Designing a minibinder for a Maridesulfovibrio substrate-binding protein

The starting design is an 82-residue helical minibinder that lays its third and fourth helices against a substrate-binding domain-containing protein from Maridesulfovibrio. All structures and binding effects here come from computer prediction, so they are presumably sensible estimates, but none is a measurement.

Target sequence: MTLKVKVYAAGSLRKVLPVLFEQAGIEAEIEFGPSGVLKDRIAGGESVDLFFSANKMHGSSLAASGLSSEPIAFAHNELCLFGRSDVIGNRNPLQVMLDEQVRLGTSTPIDDPGGDYAFMAFDKAEMLQSGATAALKNKALPLVGGKNSKIRDGSNSPVHVLFEKSLVDVFLGYKTTAQAVKSGIDGIEIVELSAKMQVQAEYTVVVIRESAQGALALDLLGSEESRNLLVSEGFSN

Starting binder sequence: SEEEEALAAILAELLEDPDDEEVAERKIELFKENDGDLNVLFQFFYRQYVKFKELGYTDYADKVDIFLQAIIDEMADEDDDQ

Computed backbone of the complex, before any changes:
């Protein structure tokens, strides 16, 4: 009999989720990756106790197929632009992203909700400047988060590698990712998106396989202590 | 444009060729030798990848995805030469 909760989780939860389980006194074996990739592996027959996704759609898809419980929302994240401070300067984020001299990274749409959210922000950019959606979608470099992506750092997010190897100048992604990259790489600046471009990412959990420890973990996600930890790491309600 | 025609030609060859890393690397090298921008190459093939995925052309999408990874590897290797 195993005592560990087996977990697949969105990569953006890499810092916070182990701490949540540790605070709860629950031993967990967590594999992180793009939520869409992990969803497909579960749909293909892989078994875990809990699946933490960066969107509602992946859990809803598994539930509709009879493979999981209905998704339960537990946290939200927001986007920001972050990257080389000498590239960002004092310009607003849309101006930076539209600059043809600026290499703009994102995660990979479809496989990784972070990529989907970035491209949704590109859709919203049209309200600020005509033609922005097409320009941004055509120039973006979705270099991480794809199912066949080889960019990984075992201790950090794949986005760390993009800046370490100078593959991008700026990245449109989660505020939680931006803070982690800034803490580990000198010369990173974080810029808030205009409210009109902002996208709120909804994080959900589903039960794939029932277990006593998994049920306890779900109950504890609703606790004040868990919410305080999520907020301290940059997530919101 | 001439770059768009070159990119389309590379795509056509890629879809006919076997999945071979050396063949992919040579296509990338030839593109660079003709003053091609690797970011532009990646952007073009990424759009094709999305298109094939949406159409359900899984075999084509997989071929393009392998090529995309080869482009990323070349981007990363250029920085290591400094």
């Amino acid at each position: 009999m195993t005592l560990k909760v087996k977990v697949y989780a969105a990569g953006s939860l890499r810092k916070v989720l182990p701490v949540l389980f540790e605070q709860a006194g629950i031993e967990a074996e967590i594999e992180f990756g793009p939520s869409g990739v992990l969803k497909d592996r579960i749909a293909g027959g892989e078994s875990v106790d809990l699946f933490f996704s960066a969107n509602k759609m992946h859990g809803s898809s598994l539930a509709a197929s009879g493979l999981s419980s209905e998704p339960i929302a537990f946290a939200h994240n927001e986007l920001c632009l972050f990257g080389r401070s000498d590239v960002i300067g004092n310009r607003n984020p849309l101006q930076v992203m539209l600059d043809e001299q600026v290499r703009l990274g994102t995660s990979t749409p479809i496989d990784d909700p972070g990529g989907d959210y970035a491209f949704m922000a590109f859709d919203k950019a049209e309200m600020l400047q005509s033609g922005a959606t097409a320009a941004l979608k055509n120039k973006a470099l979705p270099l991480v988060g794809g199912k066949n992506s080889k960019i990984r750092d075992g201790s950090n997010s794949p986005v760390h590698v993009l800046f370490e190897k100078s593959l991008v100048d700026v990245f449109l992604g989660y505020k939680t990712t931006a803070q982690a990259v800034k803490s580990g790489i000198d010369g990173i600046e974080i810029v808030e998106l205009s409210a009109k471009m902002q996208v709120q990412a909804e994080y959900t959990v589903v039960v794939i396989r029932e277990s006593a420890q998994g049920a306890l973990a779900l109950d504890l996600l609703g606790s004040e202590e868990s919410r305080n930890l999520l907020v301290s790491e940059g997530f919101s309600n | 444009s001439e770059e768009e025609e070159a990119l389309a030609a590379i795509l056509a060859e890629l879809l006919e060729d076997p999945d071979d890393e050396e063949v992919a690397e040579r296509k990338i090298e030839l593109f660079k030798e003709n003053d091609g921008d690797l970011n532009v190459l990646f952007q073009f093939f990424y759009r094709q990848y999305v298109k094939f995925k949406e159409l359900g052309y899984t075999d084509y999408a997989d071929k393009v995805d392998i090529f995309l990874q080869a482009i990323i590897d070349e981007m990363a290797d250029e920085d290591d030469d400094q």

Binder helix 3 follows the target's K139 to L143 stretch, using N39, F42, Q43 and Y46. On helix 4, I72 rests on the target's L143 and I151, D65 and Q69 meet its N148, and D62 pairs with its K147. The binder's acidic tail reaches target K165. Each candidate is made from the running best and compared with it.

1. What do F42→Y and D62→E do together, when binder F42 lies against target L141, P142 and L143, and D62 forms a salt bridge with K147? Computed binding holds level, and neither substitution is kept. Y42 retains the ring's contacts and adds a hydrogen bond to the P142 backbone, while E62 trades the salt bridge for a hydrogen bond to N148. The effects may cancel, or both may be small.

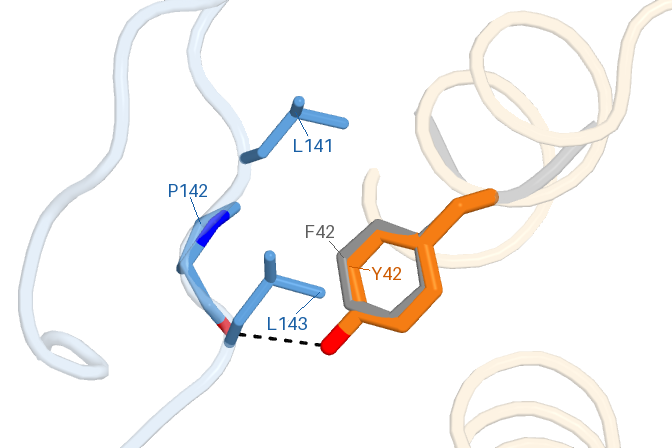
F42→Y beside target L141, P142 and L143, with the old side chain gray, the new one orange and target residues blue. Here and below, any dashes link polar atoms that lie close in one sampled model; a bond that most other predictions lack is treated as absent in the text.

2. How about Q43→V with A76→D, where binder Q43 hydrogen-bonds to the target's K139 backbone and touches K139 and L141, and A76 touches K165? The pair is predicted to impair binding and is dropped. No reliable pose emerges. Valine cannot make glutamine's side-chain hydrogen bond, and aspartate may sit poorly at 76, but their shares cannot be separated.

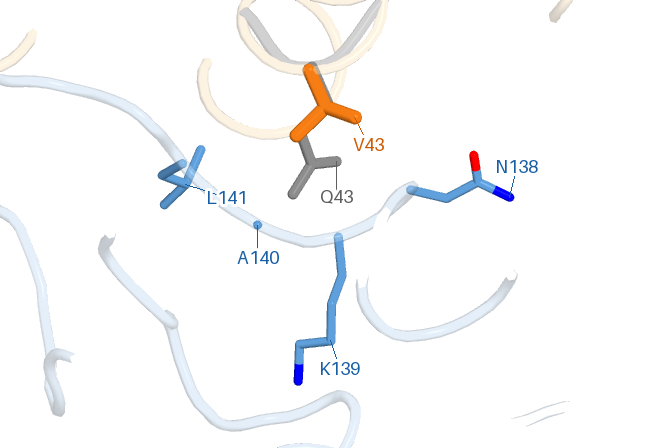
Q43→V, laid onto the earlier pose, near target N138, K139, A140 and L141.

3. What does F42→Y do alone, at the ring that covers target L141, P142 and L143? Computed binding is about the same, so phenylalanine stays. This time the binder's placement is uncertain, which casts doubt on the extra hydrogen bond seen in candidate 1.

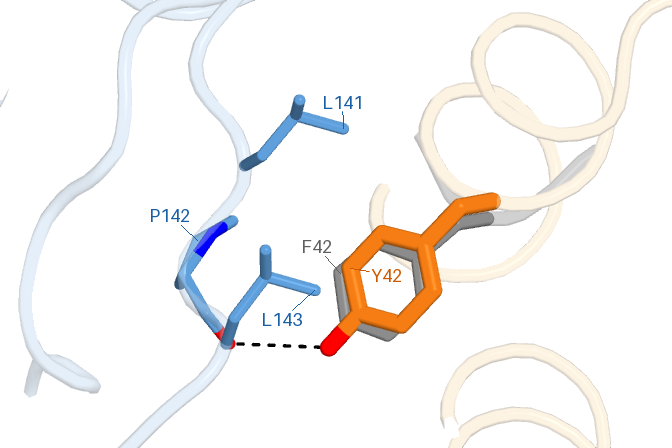
F42→Y with target L141, P142 and L143.

4. What follows from Y46→S, which shrinks a binder side chain resting on target P142? Computed binding goes up, and this becomes the running best. Serine still touches P142. Binder R47 now reaches target N138, and Y49 meets T108 and hydrogen-bonds to D111, while N39 leaves L141 and A76 and D80 lose their hold on K165. Removing the bulky ring probably lets helix 3 settle closer to the target's T108 to D111 loop.

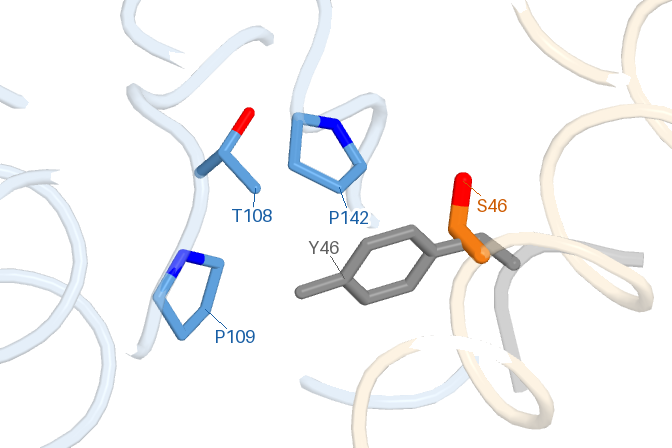
Y46→S near target T108, P109 and P142.

5. Can F42→Q put a flexible amide in place of the ring on target L141, P142 and L143? Computed binding goes down sharply, and F42 remains. The model finds no convincing pose. Glutamine plausibly makes a poor cover for this nonpolar patch.

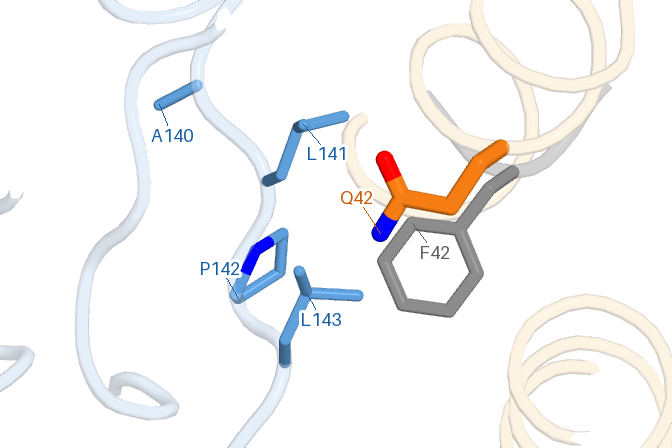
F42→Q beside target A140, L141, P142 and L143.

6. What comes of K53→E, now that binder K53 leans on target I110 and forms a salt bridge with D111? The reversal is predicted to impair binding severely and is discarded. With no dependable pose, the likeliest explanation is that glutamate faces D111 with repulsion in place of attraction.

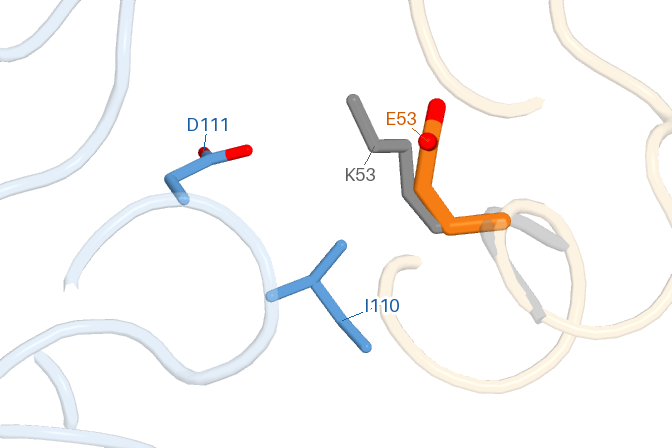
K53→E, laid onto the earlier pose, by target I110 and D111.

7. How do V23→L and V50→M fare, given that binder V23 has no lasting target contact and V50 touches P109? They are predicted to improve binding, and both are carried forward. M50 spreads across target P109, I110 and F119, while L23 stays off the interface. Methionine's longer reach into this hydrophobic patch is an appealing reason, though an effect of leucine on the binder's fold cannot be excluded.

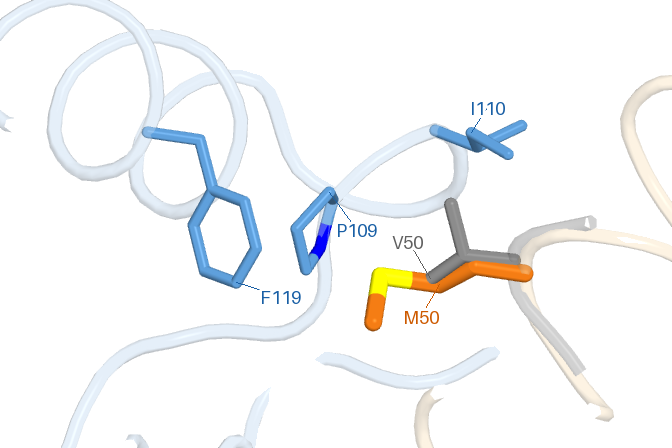
V50→M with target P109, I110 and F119.

8. What happens with Q43→F, at the glutamine that hydrogen-bonds to the target's K139 backbone and touches L141? Computed binding goes down steeply, so Q43 stays. The pose is again unresolved. Like valine earlier, phenylalanine has no side-chain donor for the backbone, suggesting that hydrophobic contact alone is insufficient here.

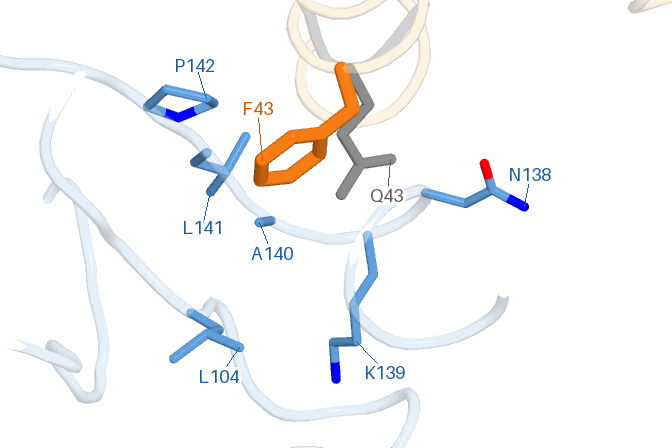
Q43→F, laid onto the earlier pose, near target K139, L141 and their neighbors.

9. What about F42→A plus R47→Q, replacing the ring on target L141 to L143 and an arginine hydrogen-bonded to the N138 backbone? The combination is predicted to impair binding greatly and is set aside. A42 only grazes L143, although Q47 keeps the backbone bond. Binder Q69 also loses a hydrogen bond to the target's K150 backbone, and I72 leaves I151. Lost packing at 42 is the stronger suspect, but this pair cannot establish that.

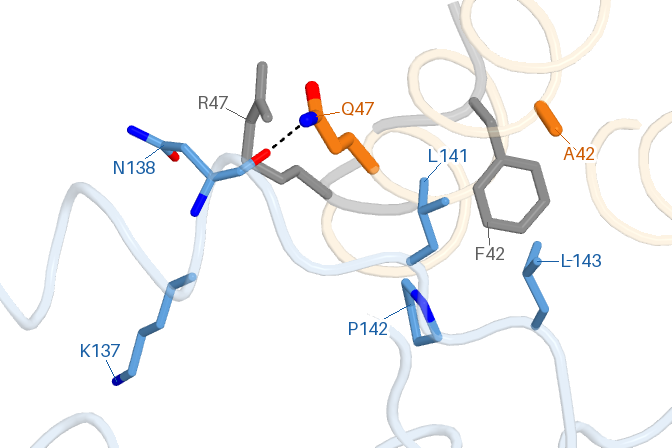
F42→A and R47→Q near target N138, L141, P142 and L143.

10. Does D65→E matter, lengthening a binder acid that touches and hydrogen-bonds to target N148? Computed binding goes down, and aspartate is retained. E65 keeps those interactions and even adds a bond to the N148 backbone, so the contacts do not explain the loss.

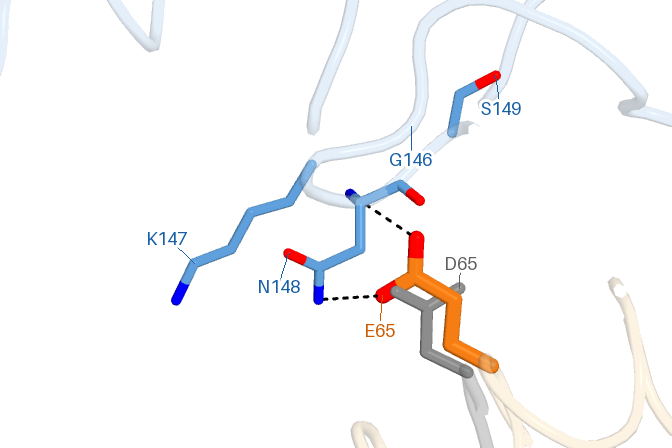
D65→E by target G146, K147, N148 and S149.

11. How does N39→A turn out, with binder N39 once more resting on target L141? It is predicted to impair binding and is not adopted. Alanine scarcely reaches L141, and binder R47 stops packing against N138. The larger side chain may help seat helix 3.

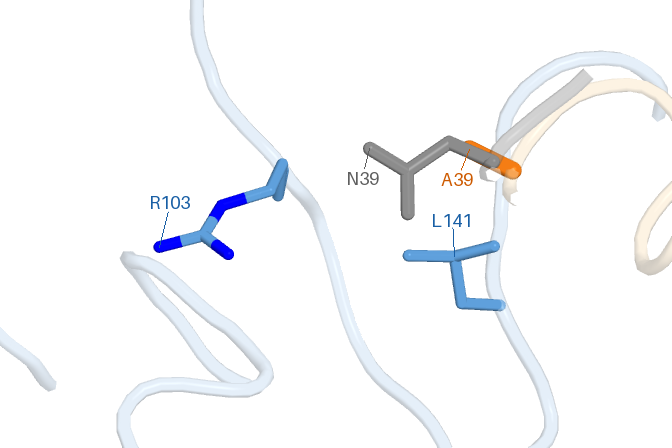
N39→A near target R103 and L141.

12. What results from R47→Q with I72→K, where binder R47 engages target N138 and I72 lies on L143 and I151? Computed binding goes down a long way, and both are left behind. No trustworthy pose is found. Putting a charge against hydrophobic residues is a plausible cause, though I72→K is not tested alone.

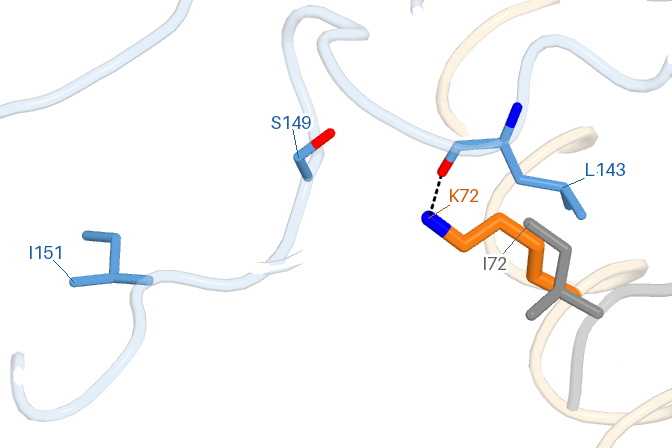
I72→K beside target L143, S149 and I151.

13. Where do F42→N and A76→Y lead, when binder F42 covers target L141 to L143 and A76 just brushes K165 and L167? Computed binding goes up, giving a new running best with both substitutions. N42 touches only L141, but Y76 nestles among target R152, V161, L162, K165 and L167, and binder D73 reaches K150. The K53–D111 salt bridge, Q69's bond to K150 and I72's contact with I151 disappear. The tyrosine's broad packing may outweigh these losses, although neither substitution is isolated. A ring at 42 is evidently dispensable in this combination.

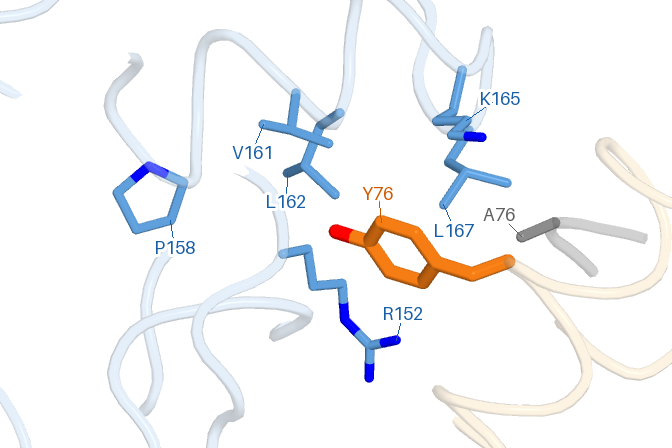
A76→Y among target R152, P158, V161, L162, K165 and L167.

14. What does Y49→R bring, where the binder's tyrosine touches and hydrogen-bonds to target D111? It is predicted to improve binding and joins the running best. R49 forms a salt bridge with D111 and a hydrogen bond to the P109 backbone, probably restoring the charge pairing that K53 has given up. Binder D65 switches from its N148 hydrogen bond to a salt bridge with target K147, which K53 also approaches despite their like charges. M50 slips off I110, and D79 off K165.

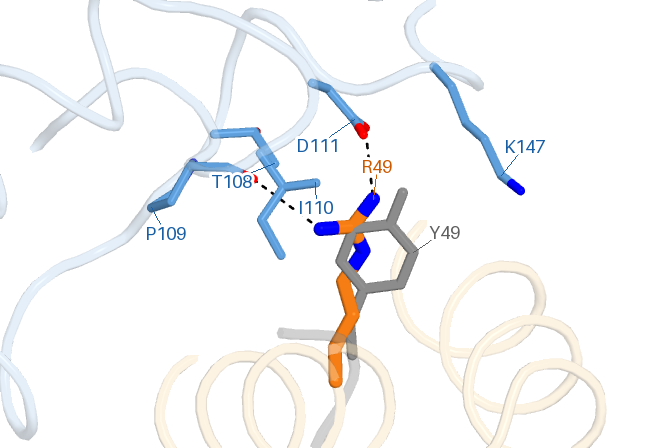
Y49→R near target P109, D111 and surrounding residues.

15. Does A8→E, at a helix 1 position with no regular target contact, make a difference? Computed binding is essentially unchanged, and A8 stays. Glutamate likewise remains away from the target, which probably explains the indifference.

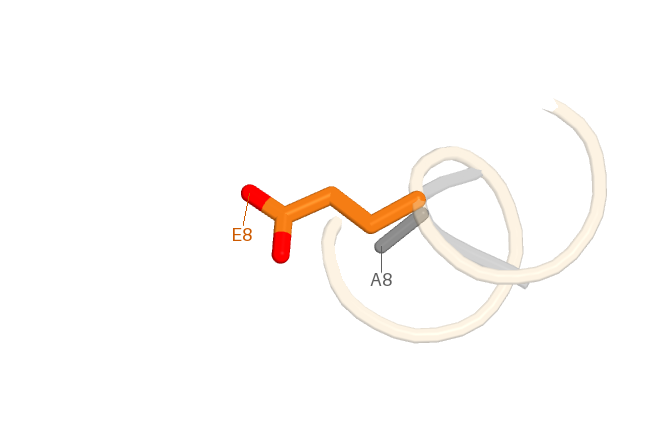
A8→E, with no target residue close enough to draw.

16. What does R47→Q do by itself, where the arginine touches target N138 and hydrogen-bonds to its backbone? Computed binding stays about level, so R47 is kept. Glutamine reproduces both interactions, suggesting the charge is unnecessary. That points toward F42→A and I72→K in candidates 9 and 12, although the surrounding design has since changed.

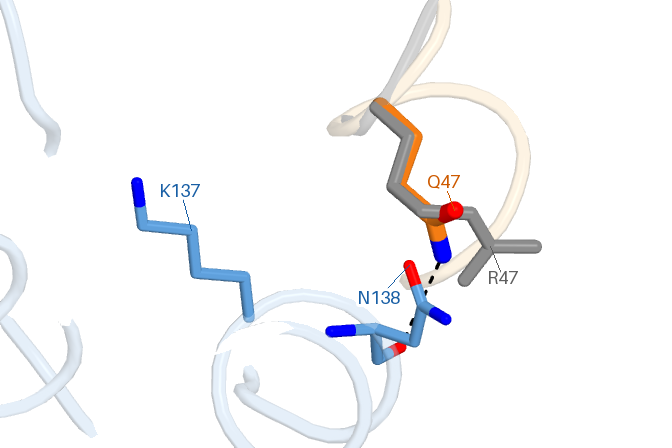
R47→Q with target K137 and N138.

17. How do N42→Q and I66→L play out, with binder N42 on target L141 and I66 making no consistent target contact? They are predicted to impair binding heavily, and the running best stands. Q42 merely skims A140 and P142, L66 hardly meets N148, and binder K53 and D65 both lose contact with K147. Glutamine at 42 also fares badly in candidate 5, hinting at a poor fit, but L66 may contribute.

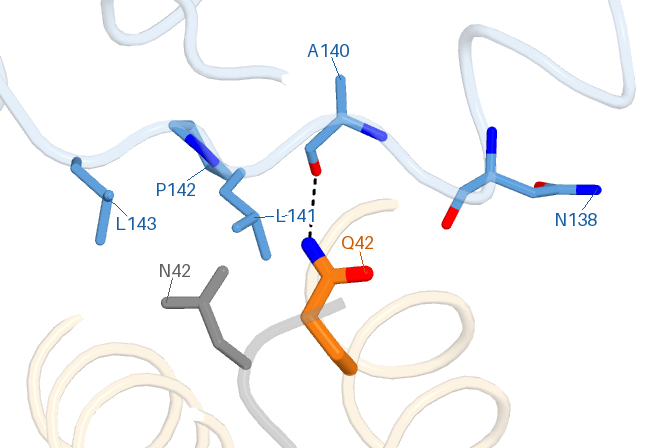
N42→Q near target A140, L141, P142 and their neighbors.

The best design overall is candidate 14, carrying V23→L, F42→N, Y46→S, Y49→R, V50→M and A76→Y. Its computed binding is far above the start's, and its interface is predicted with confidence.

Final binder sequence: SEEEEALAAILAELLEDPDDEELAERKIELFKENDGDLNVLNQFFSRQRMKFKELGYTDYADKVDIFLQAIIDEMYDEDDDQ

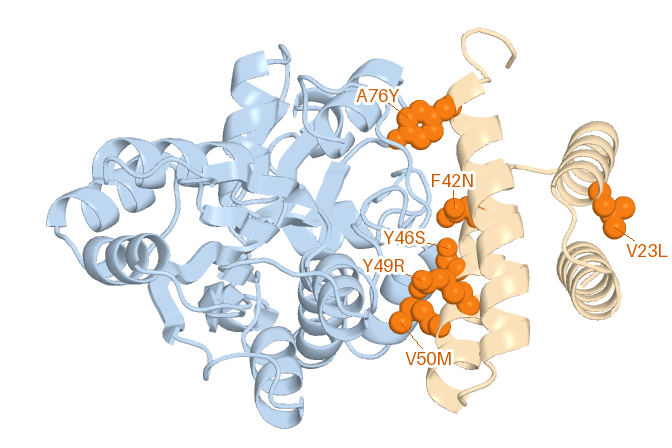
The final complex, with the target pale blue, the binder pale orange and side chains that differ from the start shown as orange spheres.

Along binder helix 3, the predictions favor more than alanine at 39 against target L141, hydrogen-bond donors at 43 and 47 for the K139 and N138 backbones, and a small residue at 46 over P142. They also favor a positive charge facing target D111, best supplied here by R49, and probably a long hydrophobic residue at 50 for P109 and F119. Position 42 follows no simple rule: phenylalanine and tyrosine perform alike, asparagine works alongside Y76, and candidates with glutamine or alanine fare poorly.

Along helix 4, the favored design places aspartates at 62 and 65 by target K147 and at 73 by K150 and R152, hydrophobic I72 and M75 on L143, and an aromatic ring at 76 among V161, L162 and L167. The predictions argue against hydrophobic replacements for Q43, an acid at 53, a longer acid at 65 and, less certainly, a charge at 72.